# Reading a nanobody interface on ribosomal protein uS9

Target, bacterial small ribosomal subunit protein uS9: MSKSGVKGINLGMGTGRRKSSVARIYIREGKGDIKINGKDFDSYIQLEKFRTIALSPLVLTKTLGKYDLYINVYGGGISGQAGAIRHGVARALLDLDEEYKIVLKSNGFLTRDPRRVERKKSGRKKARKSFQFSKR

Starting binder, a nanobody of 119 residues: EVQLVESGGGVVQPGRSLRLSCAASGFTVRYNLMSWVRQAPGKGLEWIGDIFGDLYTNYNPSLKSLVTISRDDSTNTLYLQMNSLRAEDTAIYYCAKSLGYGIEHIDLWGKGTLVTVSS

This is the structural model for those sequences.
Amino acid sequence: MSKSGVKGINLGMGTGRRKSSVARIYIREGKGDIKINGKDFDSYIQLEKFRTIALSPLVLTKTLGKYDLYINVYGGGISGQAGAIRHGVARALLDLDEEYKIVLKSNGFLTRDPRRVERKKSGRKKARKSFQFSKR
Amino acid sequence: EVQLVESGGGVVQPGRSLRLSCAASGFTVRYNLMSWVRQAPGKGLEWIGDIFGDLYTNYNPSLKSLVTISRDDSTNTLYLQMNSLRAEDTAIYYCAKSLGYGIEHIDLWGKGTLVTVSS
């Protein structure tokens, strides 16, 4: 057996970033437990939409429930932290198994969210243009 | 209170279509992994499909051409459209909320709605 698979060894690791938030993700053998800064996932992220953001790479790769995740996150607010976790989890999953690359990349999870296509196209920005002035 | 309530079941003739509804309360359908599962008389559970926000919808390959899963975020309701119904589609239909892939990860089941396909 190679150096991987030794007890206490992370099966995949990744760092994610969103705004001023940084998350470090460690994937290990387990039954789907997720700890963030030593707390249970649901205790740390209480709002449903941020839980969904953080879990998205695990859902897309069909690995939700398959591994234990240890997550250290700091900086920013909970919204930025959820995005940093999503980015870090995607990178940790890619580190674990390169087969996940296509689905993670095609959904934009391997970048730190340079642009949300649907969200960025909101009419708010275009609604400012009811004035049709030279800006924006 | 957290619950799922299916409706829309009943007796339907073969070849017809039926839409089942699943009203959710206590959580937001759009933000959760949601699925439809059925159980025919005397048989085990059969996964129909699941939906996760805007990211994907996935179906049992054997049912793919006959079913469509959708949702209405304004009413927090999940739907299962079934077409060209056959007698073998007789079953109790459940909607479910999952924490992971596989039936062992379902953390909330609806009460089920019976669909009987018969002439």

The site on the target comprises helical residues D42, E48, K49, T52, S56, L58, V59 and L60, together with loop residues K31 and K62 through G65. Numbering is sequential along each chain and follows no antibody scheme. All structures and binding outcomes here are computed, not measured. Each variant is made from, and compared with, the best design so far, called the working design.

## CDR1 and CDR3, from helix to loop

Problem: How does T28H affect the binder's recognition of the target?

Solution: Predicted recognition looks essentially the same. In CDR1, threonine and histidine both hydrogen-bond to target E48 through backbone and side chain. The ring seems to add nothing, and T28 stays.

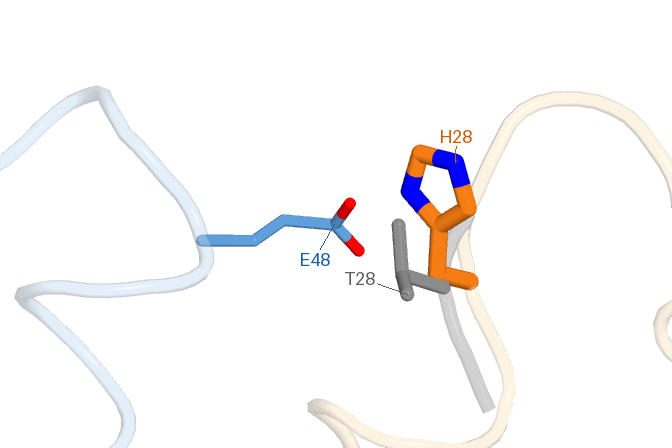
T28H beside target E48, with the old side chain gray, the new one orange and the target blue. Dashes in these pictures mark polar contacts in a single prediction; only those that persist from model to model count as bonds in the text.

Problem: Should we consider G100W a downgrade from the working design?

Solution: Yes, a predicted downgrade. G100 in CDR3 only brushes target L64, and with tryptophan the binder has no reliable placement. There may be too little room for an indole ring.

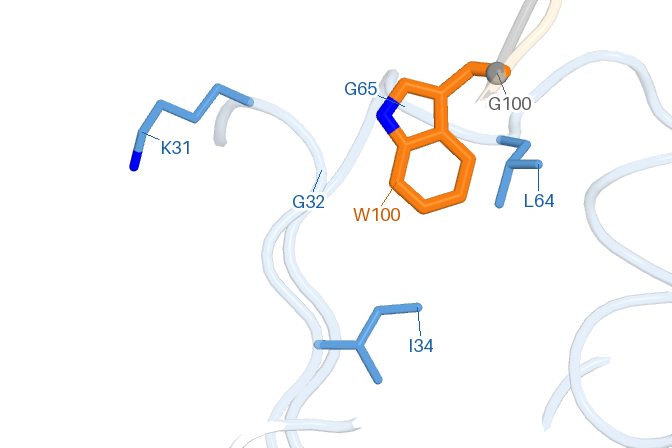
G100W laid onto the earlier pose, near target K31, L64 and G65.

Problem: What is the expected effect of Y31T on binding?

Solution: It is expected to diminish binding. Y31 in CDR1 lies against target E48, K49 and T52, with a backbone hydrogen bond to T52. The variant's pose is uncertain, perhaps because threonine is too short to cover that surface.

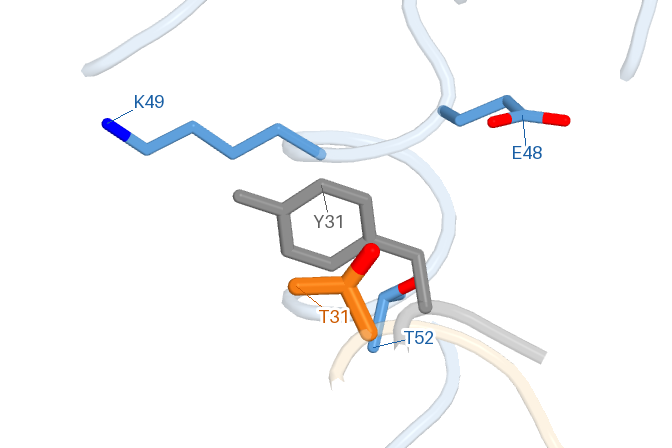
Y31T with target E48, K49 and T52.

Problem: What does L33Q do to recognition?

Solution: Recognition is predicted to suffer. L33 in CDR1 merely grazes target V59, yet glutamine leaves no dependable pose. So light a contact explains little, though leucine may help support the binder's own loops.

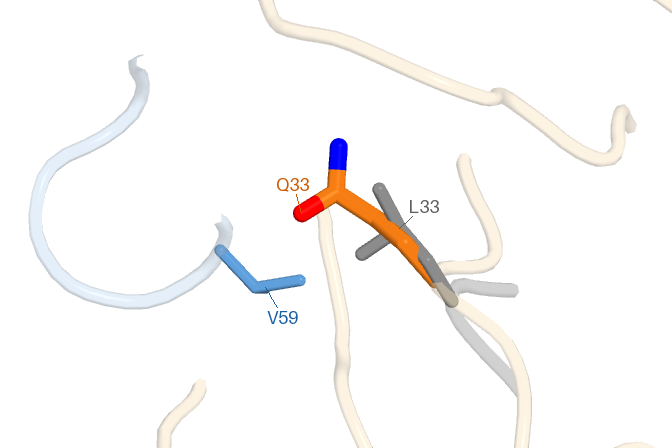
L33Q beside target V59.

Problem: Is Y101F a step down from the working design?

Solution: No, it is a large predicted upgrade, and it becomes the working design. Y101 in CDR3 rests on target K62 and shares a backbone-to-backbone hydrogen bond with L64. Phenylalanine keeps both contacts and also packs against target V59 and L64, while binder Y56 gains contact with K62. Removing the hydroxyl probably lets the ring settle among these nonpolar side chains without burying a polar group.

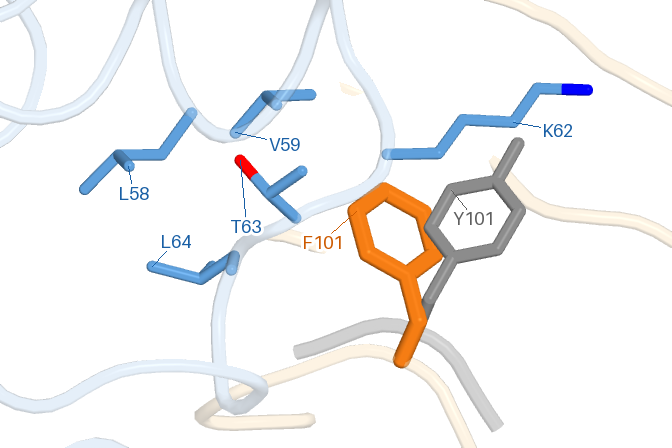
Y101F among target L58, V59, K62, T63 and L64.

Problem: In brief, what should H105I do to binding?

Solution: It is expected to diminish binding greatly. In the working design, H105 of CDR3 packs against target G65 and hydrogen-bonds to its backbone. Isoleucine keeps only the packing, which suggests that the hydrogen bond matters.

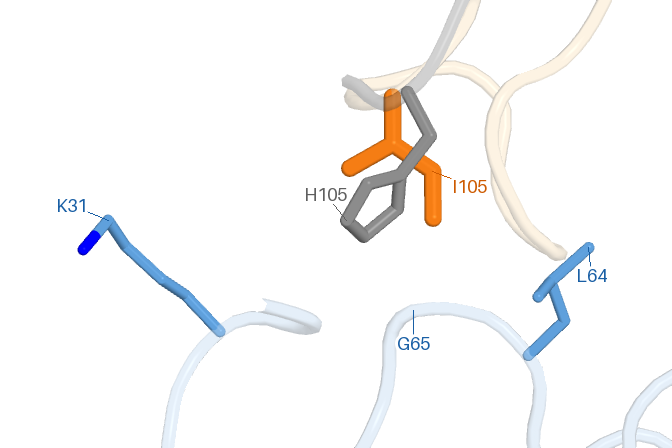
H105I near target K31, L64 and G65.

## The CDR2 patch and its flanks

Problem: How does recognition respond to L55V?

Solution: Modelled recognition suffers. L55 in CDR2 contacts target S56, L60 and F109, whereas the shorter valine reaches only L60. Binder Y56 picks up contact with L60, apparently without making up the loss.

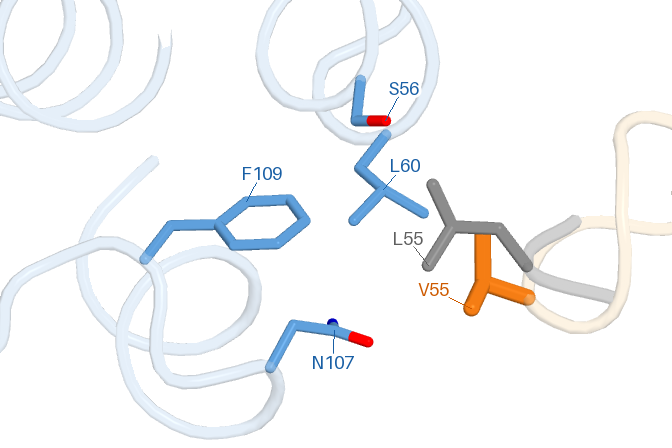
L55V with target S56, L60, N107 and F109.

Problem: Would you call N58D a downgrade?

Solution: No, it is predicted to be essentially a lateral move, so N58 stays. This CDR2 asparagine hardly meets target K62, while aspartate forms a salt bridge with it. The cost of drawing both charges away from water may cancel their attraction.

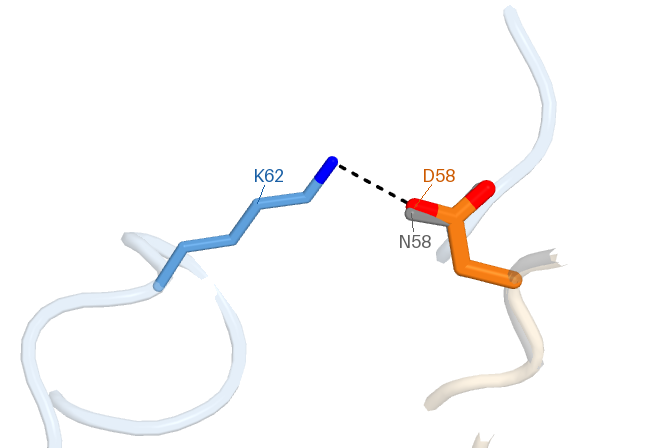
N58D beside target K62, with the old binder laid onto the new pose.

Problem: What effect on binding do we expect from F52D?

Solution: Binding is expected to fall sharply. Binder F52, in CDR2, covers target T52 and V59, and aspartate leaves the complex without a trustworthy pose. A small charged group is probably a poor partner for their methyl groups.

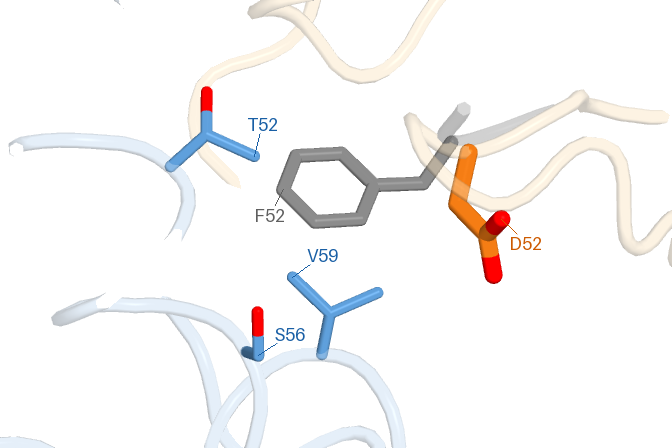
F52D laid onto the earlier pose, with target T52, S56 and V59.

Problem: How well does the binder recognise the target after L55N?

Solution: Predicted recognition suffers badly. Where leucine lies against target S56, L60 and F109, asparagine yields no convincing arrangement. The two are similar in size, so polarity is the likely trouble.

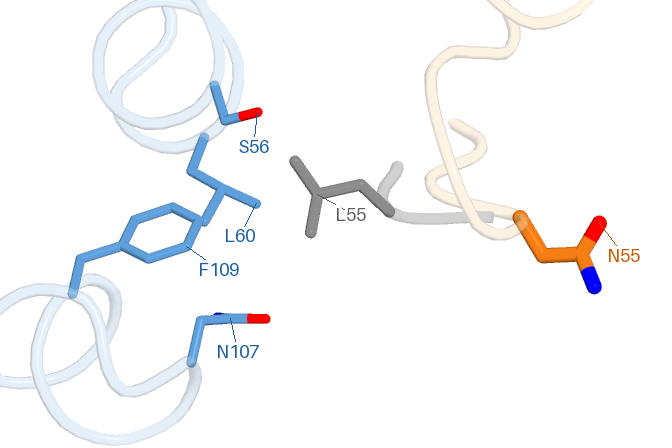
L55N laid onto the earlier pose, near target S56, L60 and F109.

Problem: Does H105N count as a downgrade?

Solution: Yes, a computed downgrade. Histidine's packing and hydrogen bond to target G65 dwindle to a faint touch. Asparagine can form hydrogen bonds but seems to lack the reach, so polarity alone appears insufficient.

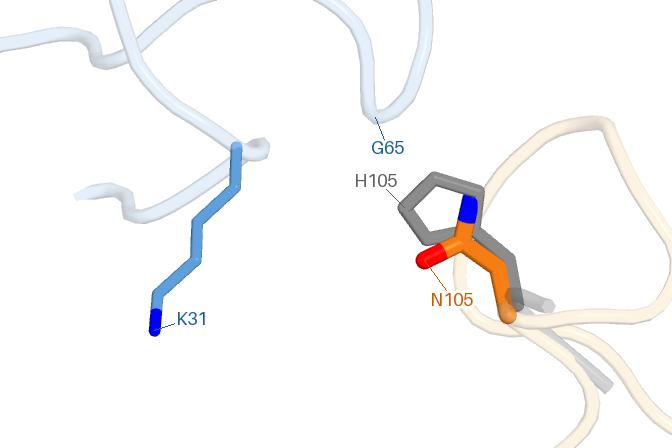
H105N with target K31 and G65.

Problem: What is L55Y expected to do to binding?

Solution: It is expected to diminish binding. Tyrosine retains contact with target S56, L60 and F109, and binder F52 gains S56 and L60, but binder Y56 loses target K62. The larger ring may shift its neighbours unfavorably despite the added contacts.

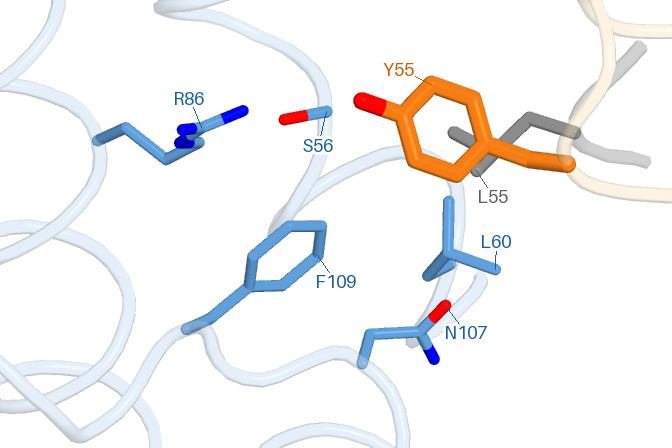
L55Y among target S56, L60, R86, N107 and F109.

Problem: What happens to recognition with Y31K?

Solution: Recognition is predicted to suffer severely. Tyrosine's seat on target E48, K49 and T52 gives way to an unresolved pose. Lysine could in principle pair with E48, but this result, like Y31T, suggests that the surface needs a broad ring.

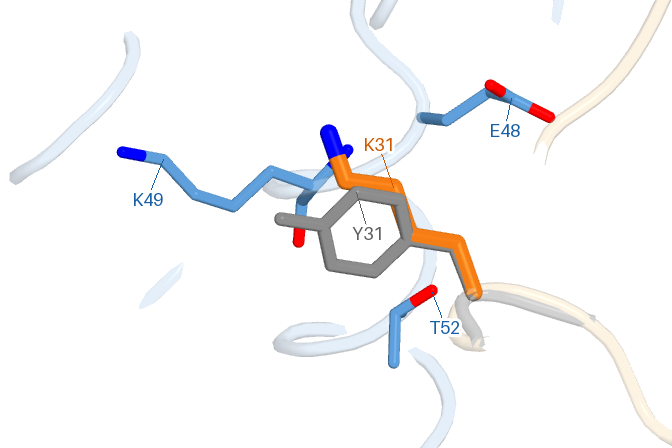
Y31K laid onto the earlier pose, with target E48, K49 and T52.

Problem: Should L55I be considered a downgrade?

Solution: No, a predicted upgrade, and it joins Y101F in the working design. Isoleucine keeps target S56 and L60 but gives up F109, while binder Y56 gains L60. That gain also appears with valine, so the contacts do not fully explain the result. Isoleucine may offer leucine's nonpolar volume in a better-fitting shape.

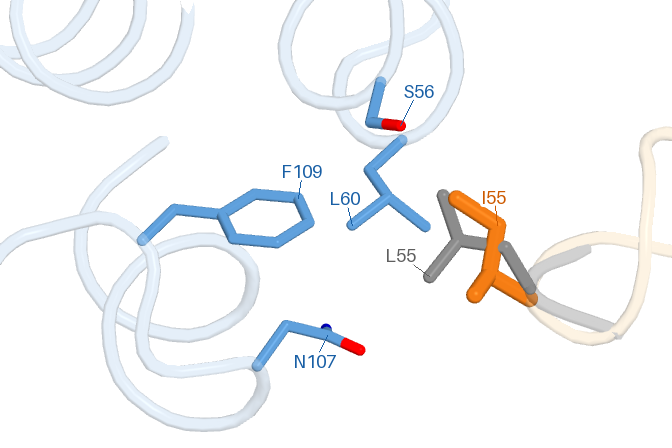
L55I with target S56, L60, N107 and F109.

Problem: What is the short answer on I55F and binding?

Solution: It is expected to diminish binding. Isoleucine's packing on target S56 and L60 is replaced by no lasting contact, and binder Y56 loses L60. As with tyrosine, an aromatic ring seems to fit poorly.

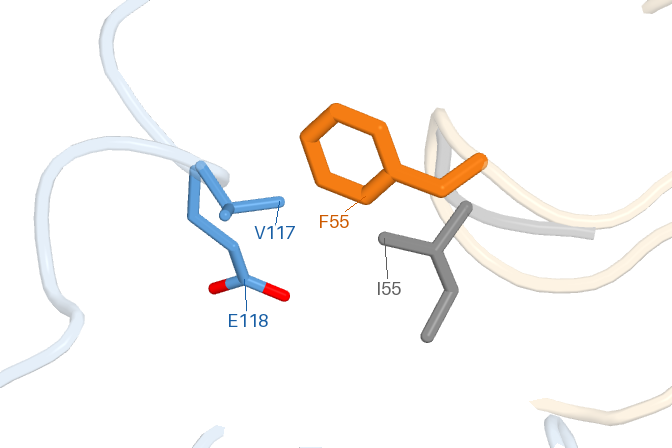
I55F with target V117 and E118, the old binder laid onto the new pose.

Problem: How does I55S change recognition?

Solution: Computed recognition suffers greatly. Serine holds neither target S56 nor L60, and binder Y56 loses target V59 and K62, although binder F52 gains target S56. A small polar residue here seems to loosen the surrounding patch.

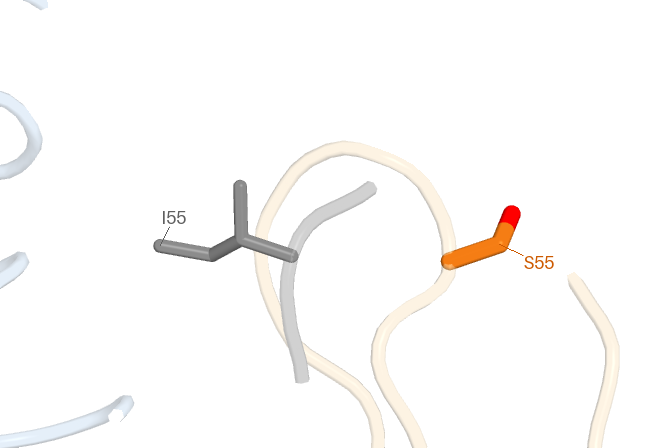
I55S with the old binder laid onto the new pose and no target residue close enough to draw.

## CDR3 beside the target loop

Problem: Is L99K a downgrade from the working design?

Solution: No, a predicted upgrade, and the substitution is carried forward. L99 in CDR3 skims target L64 and G65, while lysine skims D42 and L64. Attraction to the acidic D42 is plausible, but no salt bridge appears, and these light contacts leave the cause open.

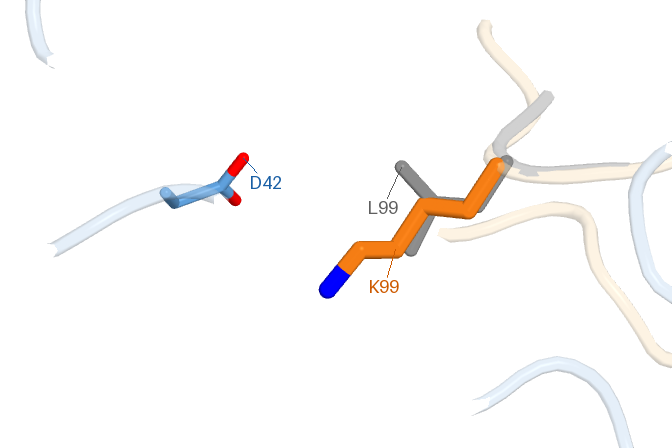
L99K beside target D42.

Problem: What effect should we expect G100D to have on binding?

Solution: It is expected to diminish binding greatly. Glycine lightly touches target L64 and G65, whereas aspartate packs against G65. Binder F101 and H105 lose their hydrogen bonds to the backbones of L64 and G65, respectively, and binder I55 loses target L60. Together with G100W, this suggests that a side chain here disturbs the close approach of CDR3.

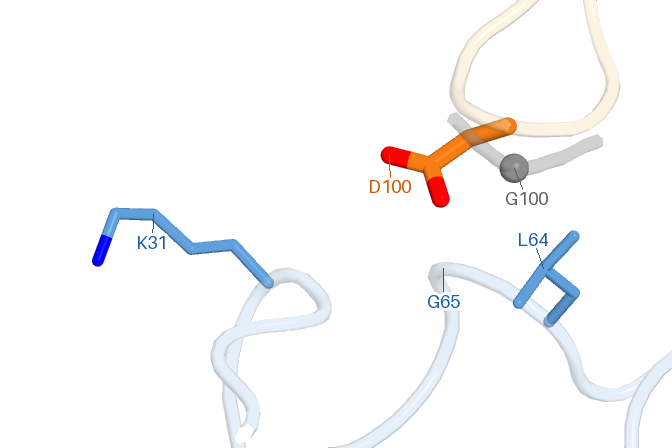
G100D near target K31, L64 and G65.

## The whole interface

The best design is L55I/L99K/Y101F. It is predicted to bind far better than the start, and its interface is modelled with confidence.

Final sequence: EVQLVESGGGVVQPGRSLRLSCAASGFTVRYNLMSWVRQAPGKGLEWIGDIFGDIYTNYNPSLKSLVTISRDDSTNTLYLQMNSLRAEDTAIYYCAKSKGFGIEHIDLWGKGTLVTVSS

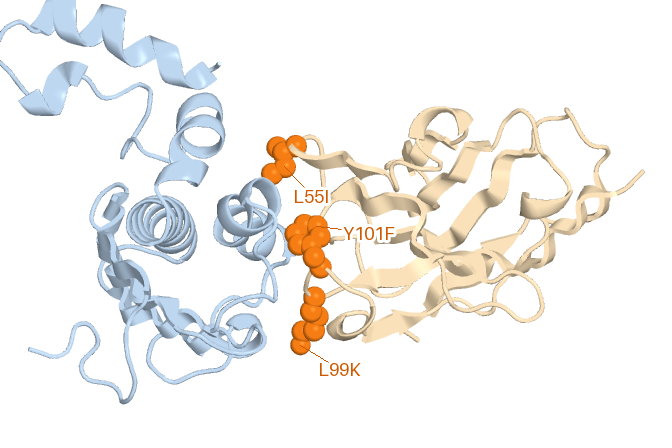
The final complex, with the target pale blue, the binder pale orange and the L55I/L99K/Y101F side chains as orange spheres.

The predictions favor aromatic side chains at binder positions 31, 52 and 101. Y31 covers target E48, K49 and T52, F52 covers target T52 and V59, and F101, better without a hydroxyl, meets target V59, K62 and L64. Position 55 does best with a medium-sized aliphatic residue against target S56 and L60, with isoleucine leading those tried. In CDR3, the predictions also favor lysine at 99, glycine at 100 and a histidine at 105 that reaches the backbone of target G65. Binder T28 and N32 hydrogen-bond to target E48, and binder Y56 lies on target V59 and K62, although no variant tests N32 or Y56.

The same predictions argue against trading the rings at binder positions 31 and 52 for small or charged residues, replacing L33 with glutamine, adding a side chain at 100 or giving up the hydrogen bond at 105. At 55, they disfavor shorter, polar and aromatic residues alike.